The target is a response regulator from Pedobacter, possibly a single domain of it: MMEKRILVVDNDDEMGDLFKEIFNDGSYTIFFHEETDDVFELIKAHDPHVIVLDYNLNGTNGGELCRQIKQNSEVSDIPVILFSGFPKAIYAAENYGYDAFIEKPFDIDEIKETIDTQIDRSTL

The starting design is a 65-residue minibinder: MSEIVRRVVRKIRKYFPPRQAEESIRLLEEHGDDPERWMKYLRRDGSRRARGVLFLIRRVQRELQ

In silico complex, binder last:
Amino acid sequence: MMEKRILVVDNDDEMGDLFKEIFNDGSYTIFFHEETDDVFELIKAHDPHVIVLDYNLNGTNGGELCRQIKQNSEVSDIPVILFSGFPKAIYAAENYGYDAFIEKPFDIDEIKETIDTQIDRSTL
Amino acid sequence: MSEIVRRVVRKIRKYFPPRQAEESIRLLEEHGDDPERWMKYLRRDGSRRARGVLFLIRRVQRELQ
């Protein structure tokens, strides 16, 4: 069984630990960061199959990070899931090019199915 | 309601949508307001939600130590 690498950027470290507990069963590896000055360095370091971005990051906008990823042809094919507790983010995020959007608080089955679906679509 | 129980319920409601949160809380309350019985039940369950709730219980225990 091939391990699925998930890069998560979310400013709630308890959320990061929760993700690791929920998905730490040999099928997934979670790379969690509270923030980033350069999302491309994180992508290079971890080679993720999917990226989960909190929409509201400290001092930045996760949708804008998504746009940066999608505008870079070397990494634009990596699926990006936006993750937000703010209702207006869904309307504002339509133009960022994300592959899926998940509301907080999150449904574990929904986020797992979304992750698996996005990885399957992007893996030939 | 004990402090540990109150904090665990608050965290469950923070991270899980209302229907799943209340389902998890109801199942825990069937085992009394006893975190050690909760953890025993959750370890037997083994589901991803059970592991998440177990983590939240352990986090609250550490906060109160």

The site combines a hydrophobic patch, including target Met15, Leu18, Ile22, Phe106 and Ile108, with acidic residues such as Asp12, Glu14, Asp17 and Asp25. The binder meets it with helix 1, the following loop, the start of helix 2, and helix 4. All structures and binding effects described here are computed, not measured. Each mutant is compared with its parent, the best design so far.

## Glutamate in place of Lys14

Binder Lys14, on helix 1, forms a salt bridge with target Asp12. Modelling glutamate in its place suggests far poorer binding. The bridge disappears and the new carboxylate lies near target Glu14, so attraction probably gives way to repulsion. A new salt bridge between binder Arg49 and target Asp109 does not compensate.

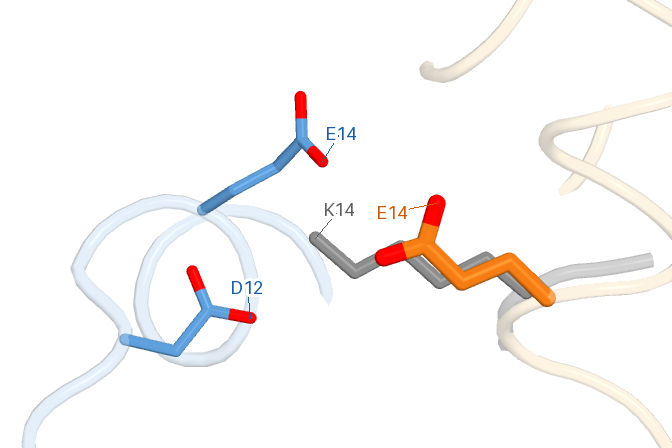
Glutamate (orange) in place of binder Lys14 (gray), with target Asp12 and Glu14 (blue). Throughout, dashed lines are the polar contacts of just the one model drawn; a bond that most other predictions lack is treated as absent in the text.

## Phenylalanine in place of Tyr15

Binder Tyr15, on helix 1, hydrogen-bonds to target Asp12 and Glu14, rests against Glu14, Met15 and Leu18, and shares a backbone hydrogen bond with Phe106. Against the parent, phenylalanine is predicted to make a much poorer binder. The mutant cannot be placed reliably on the target, plausibly because the missing hydroxyl helps anchor the helix.

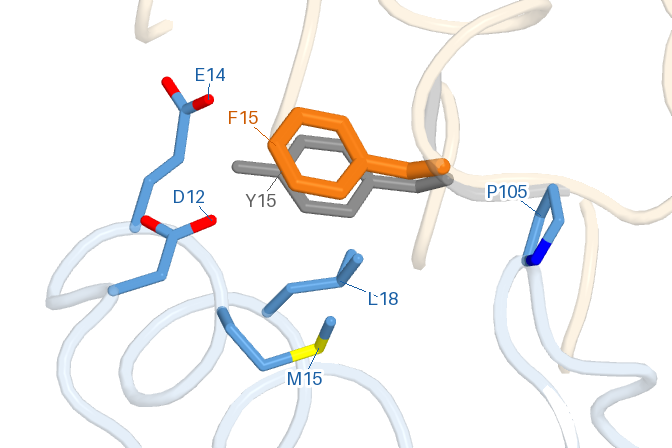
Phenylalanine in place of Tyr15, overlaid on the parent's pose, with target Asp12, Glu14, Met15 and Leu18.

## Valine in place of Phe16

Phe16, in the binder's loop, touches target Ile108. With valine here, the binder is expected to bind far more weakly. No dependable arrangement of the complex emerges, but a short, branched side chain probably reaches too little of the hydrophobic patch.

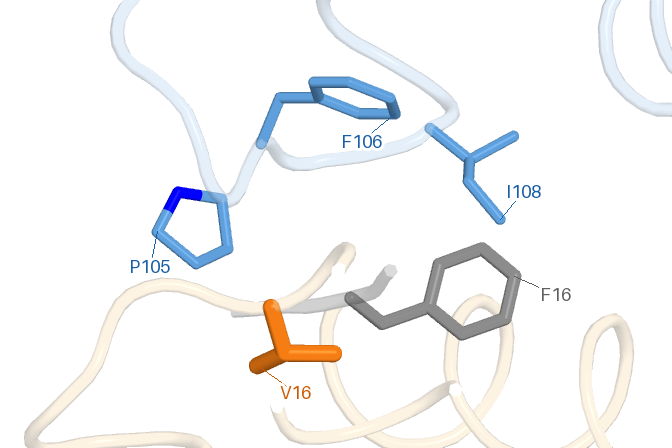
Valine in place of Phe16, with target Pro105, Phe106 and Ile108.

## Phenylalanine in place of Arg51

Binder Arg51, on helix 4, hydrogen-bonds to the backbone of target Glu21 and Ile22. Phenylalanine here gives a much worse predicted binder. Its position on the target is uncertain, perhaps because the ring cannot donate hydrogen bonds to backbone carbonyls as arginine can.

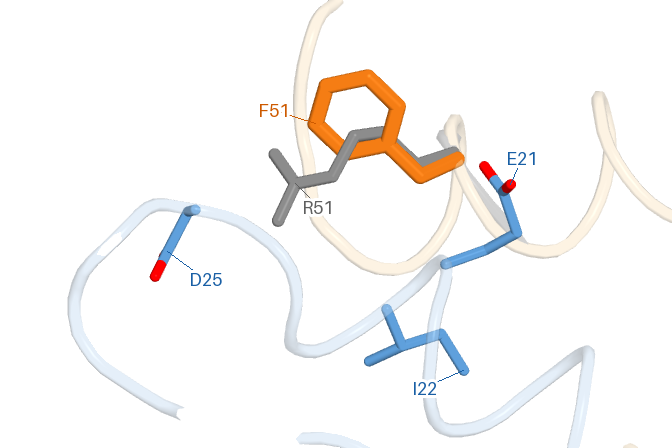
Phenylalanine in place of Arg51, overlaid on the parent's pose, with target Glu21, Ile22 and Asp25.

## Glutamate in place of Lys11

Binder Lys11, on helix 1, lies against target Glu14 and forms a salt bridge with it. The calculation for glutamate suggests far poorer binding. The mutant has no well-defined placement, and the likely cause is the exchange of a favorable charge pair for neighboring acids.

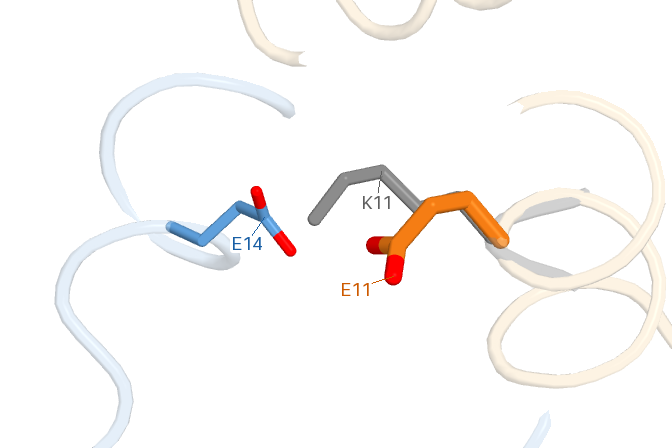
Glutamate in place of Lys11, overlaid on the parent's pose, with target Glu14.

## Glutamine in place of Arg48

Binder Arg48, on helix 4, contacts target Ile22, Ile108 and the similarly charged Lys112, pairs with Asp25, and hydrogen-bonds to the Ile22 backbone. Glutamine is predicted to leave the binder much poorer than its parent. Its contacts cannot be assigned with confidence, though a shorter, polar side chain may cover the isoleucines badly while also giving up the salt bridge.

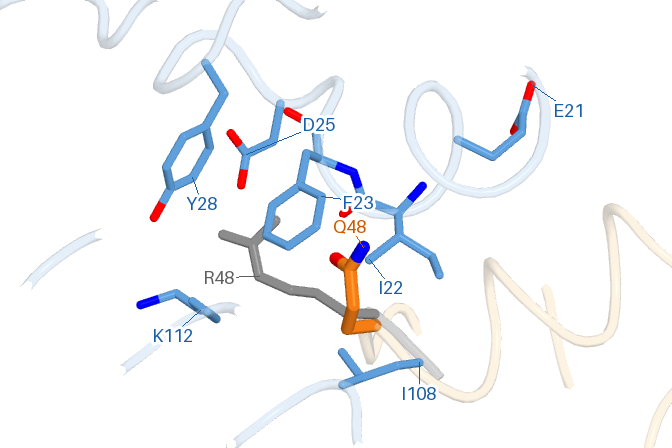
Glutamine in place of Arg48, overlaid on the parent's pose, with target Ile22, Asp25, Ile108 and Lys112.

## Leucine in place of Phe55

Binder Phe55, on helix 4, lies across target Glu14, Asp17, Leu18 and Glu21. Following mutation to leucine, computed binding is far weaker. The complex has no trustworthy geometry; leucine may be too small to span this helical face as the flat ring does.

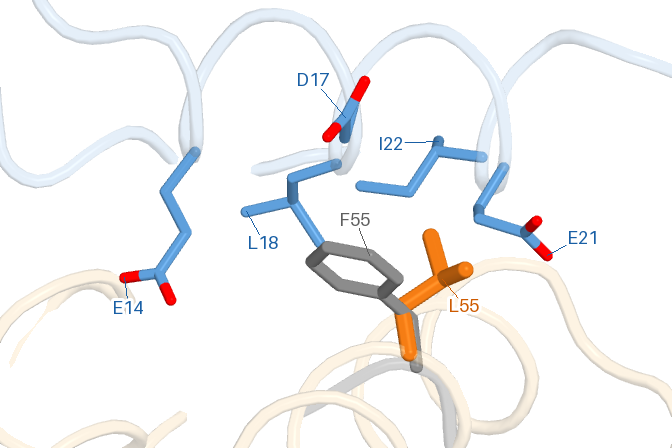
Leucine in place of Phe55, overlaid on the parent's pose, with target Glu14, Asp17, Leu18 and Glu21.

## Lysine in place of Arg48

Lysine keeps the charge of binder Arg48, which bridges to target Asp25 and touches Ile22, Ile108 and Lys112. The prediction is a much worse binder. Without a reliable placement the reason is tentative, but charge alone appears insufficient: lysine may reproduce arginine's hydrogen bonding and packing poorly while still repelling target Lys112.

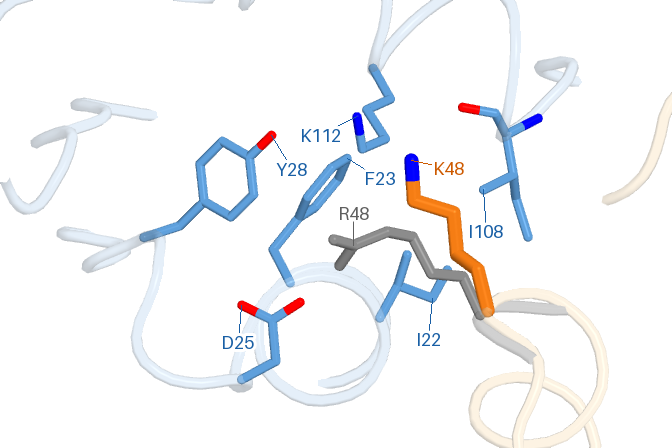
Lysine in place of Arg48, overlaid on the parent's pose, with target Ile22, Asp25, Ile108 and Lys112.

## Leucine in place of Arg49

Binder Arg49, on helix 4, leans on target Ile108 without forming a salt bridge to the target. Modelling leucine suggests better binding, and this mutant becomes the parent. Leu49 keeps the contact, binder Phe16 now reaches target Phe106, and binder Gln20 gains a hydrogen bond to the Ile108 backbone. A nonpolar side chain probably suits the isoleucine better and lets nearby residues settle.

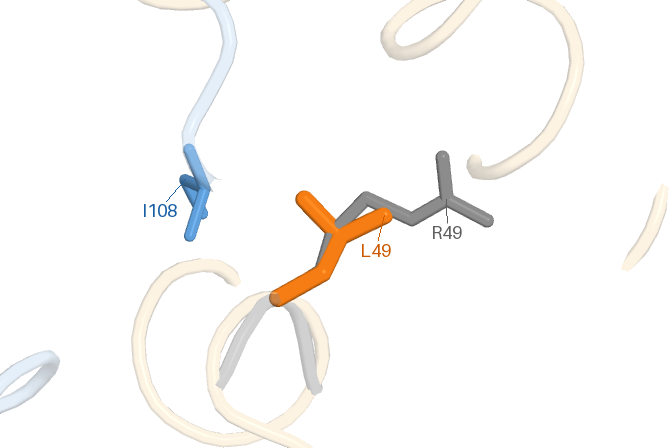
Leucine in place of Arg49, with target Ile108.

## Leucine in place of Phe16

In the new parent, the binder's loop residue Phe16 touches target Leu18, Ile22, Phe106 and Ile108. Leucine is predicted to make a far poorer binder. It reaches only Ile108, with which binder Arg48 and Leu49 lose contact. Hydrophobicity alone seems inadequate, and the ring's bulk may support the surrounding packing.

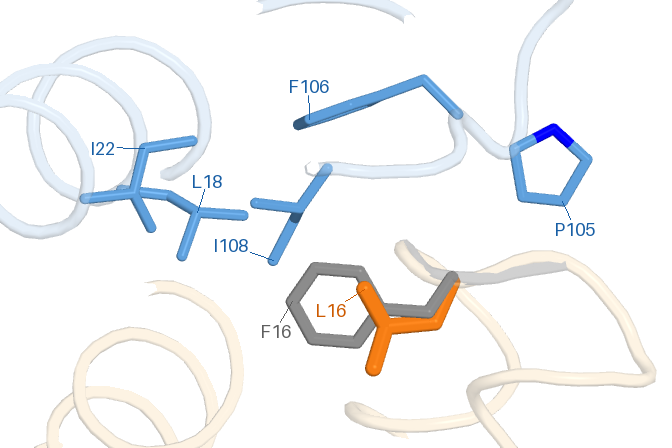
Leucine in place of Phe16, with target Leu18, Ile22, Phe106 and Ile108.

## Methionine in place of Arg48

Binder Arg48 still bonds to target Asp25 and the Ile22 backbone, and lies against Ile22, Ile108 and Lys112. With methionine here, the binder is expected to bind more strongly, and the mutation joins Leu49 in the parent. Met48 gives up the polar bonds but retains the packing and adds target Phe23. Given the glutamine and lysine results, this pocket appears to prefer a long nonpolar chain that brings no charge near Lys112, although those mutants lack Leu49.

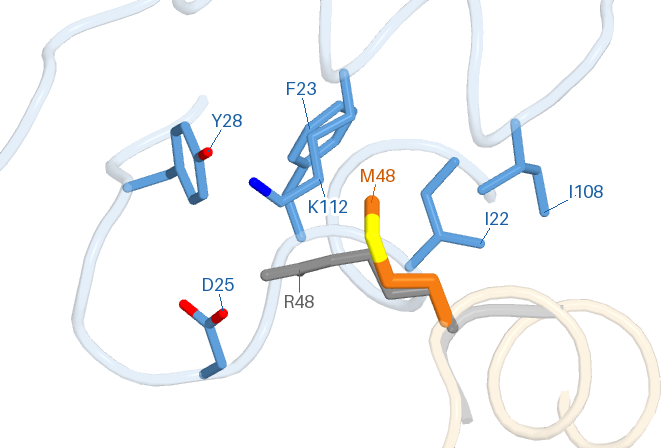
Methionine in place of Arg48, with target Ile22, Phe23, Asp25, Ile108 and Lys112.

## Glycine in place of Lys11

Glycine removes the side chain of binder Lys11, the salt-bridge partner of target Glu14. The computed result is a much worse binder. Gly11 makes no persistent target contact, and binder Arg59 loses its bridge to target Asp17. As with glutamate, losing the lysine's charge pair is a likely cause, and glycine may also loosen helix 1.

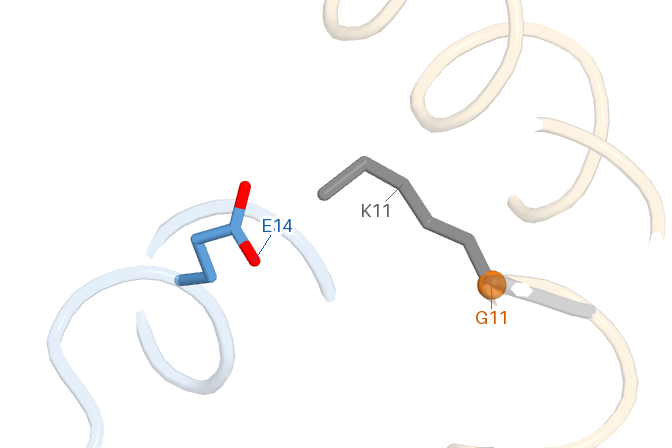
Glycine in place of Lys11, with target Glu14.

## Phenylalanine in place of Tyr15, with Met48 and Leu49

In this parent, binder Tyr15 still hydrogen-bonds to target Asp12 and Glu14 and touches them along with Met15 and Leu18. Modelling phenylalanine suggests poorer binding. The ring keeps most of its packing and the backbone bond to target Phe106 survives, but the side-chain hydrogen bonds and Asp12 contact go. New salt bridges, from binder Lys14 to target Glu14 and binder Arg59 to target Asp13, do not cover the loss, again implicating the hydroxyl.

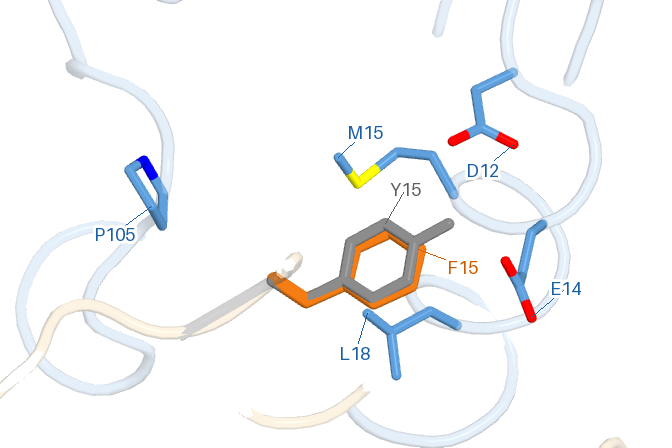
Phenylalanine in place of Tyr15, with target Asp12, Glu14, Met15 and Leu18.

## Leucine in place of Phe16, with Met48 and Leu49

Binder Phe16 now rests on target Leu18, Phe106 and Ile108. Against this parent, leucine is predicted to leave a much poorer binder. It retains only Ile108, and binder Leu49 again loses touch with that residue. Together with the valine mutant, this points to a need for a large aromatic side chain.

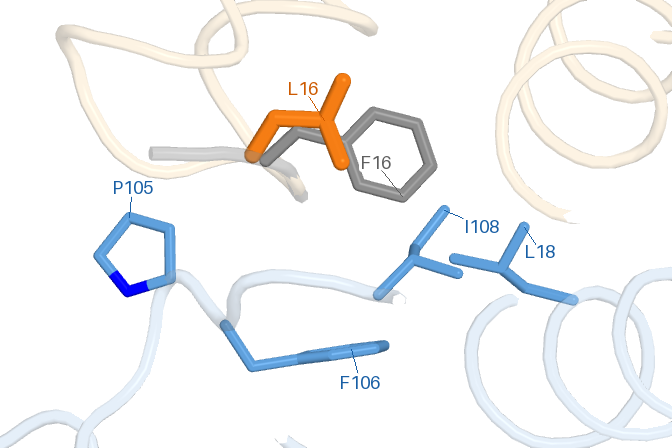
Leucine in place of Phe16, with target Leu18, Pro105, Phe106 and Ile108.

## Serine in place of Pro17

Pro17, in the binder's loop, sits against target Pro105, Phe106 and Asp107. Following mutation to serine, predicted binding is stronger, and this mutant becomes the parent. Ser17 still touches Asp107 and forms a backbone-to-backbone hydrogen bond with Phe106. Proline lacks an amide hydrogen, so the gain may owe more to the freed backbone than to serine's hydroxyl.

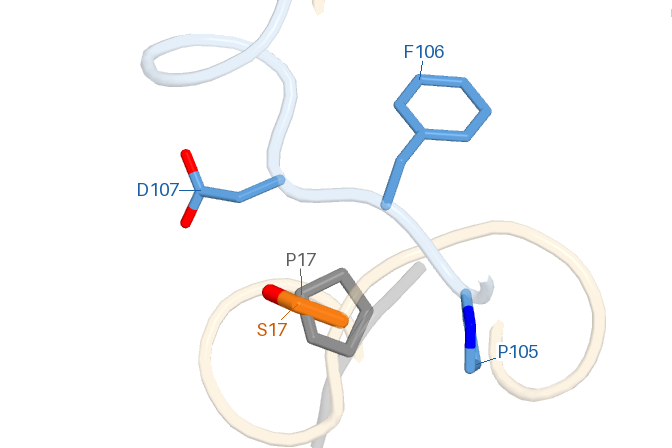
Serine in place of Pro17, with target Pro105, Phe106 and Asp107.

## Leucine in place of Arg7

Binder Arg7, on helix 1, has no lasting contact with the target. Leucine here brings essentially no change in predicted binding, and the parent keeps arginine. Leu7 likewise stays clear of the target, which probably explains the indifference.

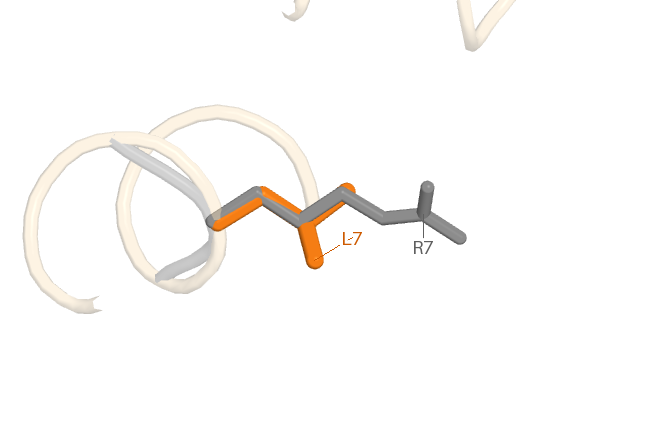
Leucine in place of Arg7, with no target residue near enough to draw.

## The final design and the target's preferences

The best design carries Ser17, Met48 and Leu49: MSEIVRRVVRKIRKYFSPRQAEESIRLLEEHGDDPERWMKYLRRDGSMLARGVLFLIRRVQRELQ

It is predicted to bind far better than the starting design, and its interface is modelled with confidence.

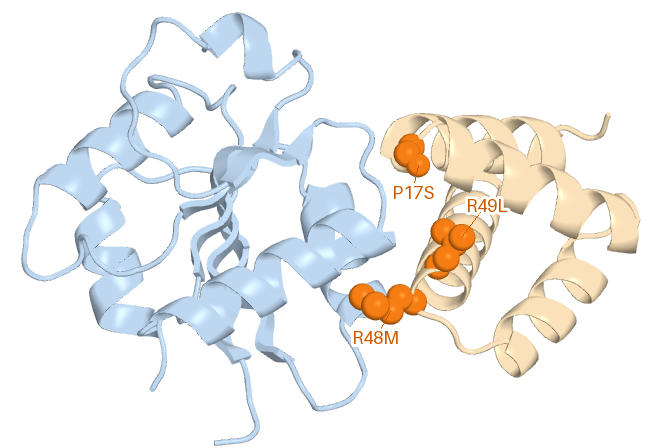
The final complex, with the target pale blue, the binder pale orange and the mutated side chains as orange spheres.

Over the target's hydrophobic patch, the predictions favor phenylalanine at binder position 16, methionine at 48 and leucine at 49, all converging on target Ile108, with binder Phe55 covering the helix around target Leu18. Toward target Asp12 and Glu14, they favor lysines at binder positions 11 and 14 and the hydroxyl of Tyr15. They also favor hydrogen bonds to the target backbone, from binder Arg51 to Glu21 and Ile22, and from the main chain of binder Ser17 to Phe106.

The same predictions argue against acids at binder positions 11 and 14, glycine at 11, smaller aliphatic residues at 16 and 55, phenylalanine at 15 and 51, and glutamine or lysine at 48. Positive charge appears useful facing the target's acidic edge, whereas nonpolar side chains fare better at the binder positions tested beside Ile108.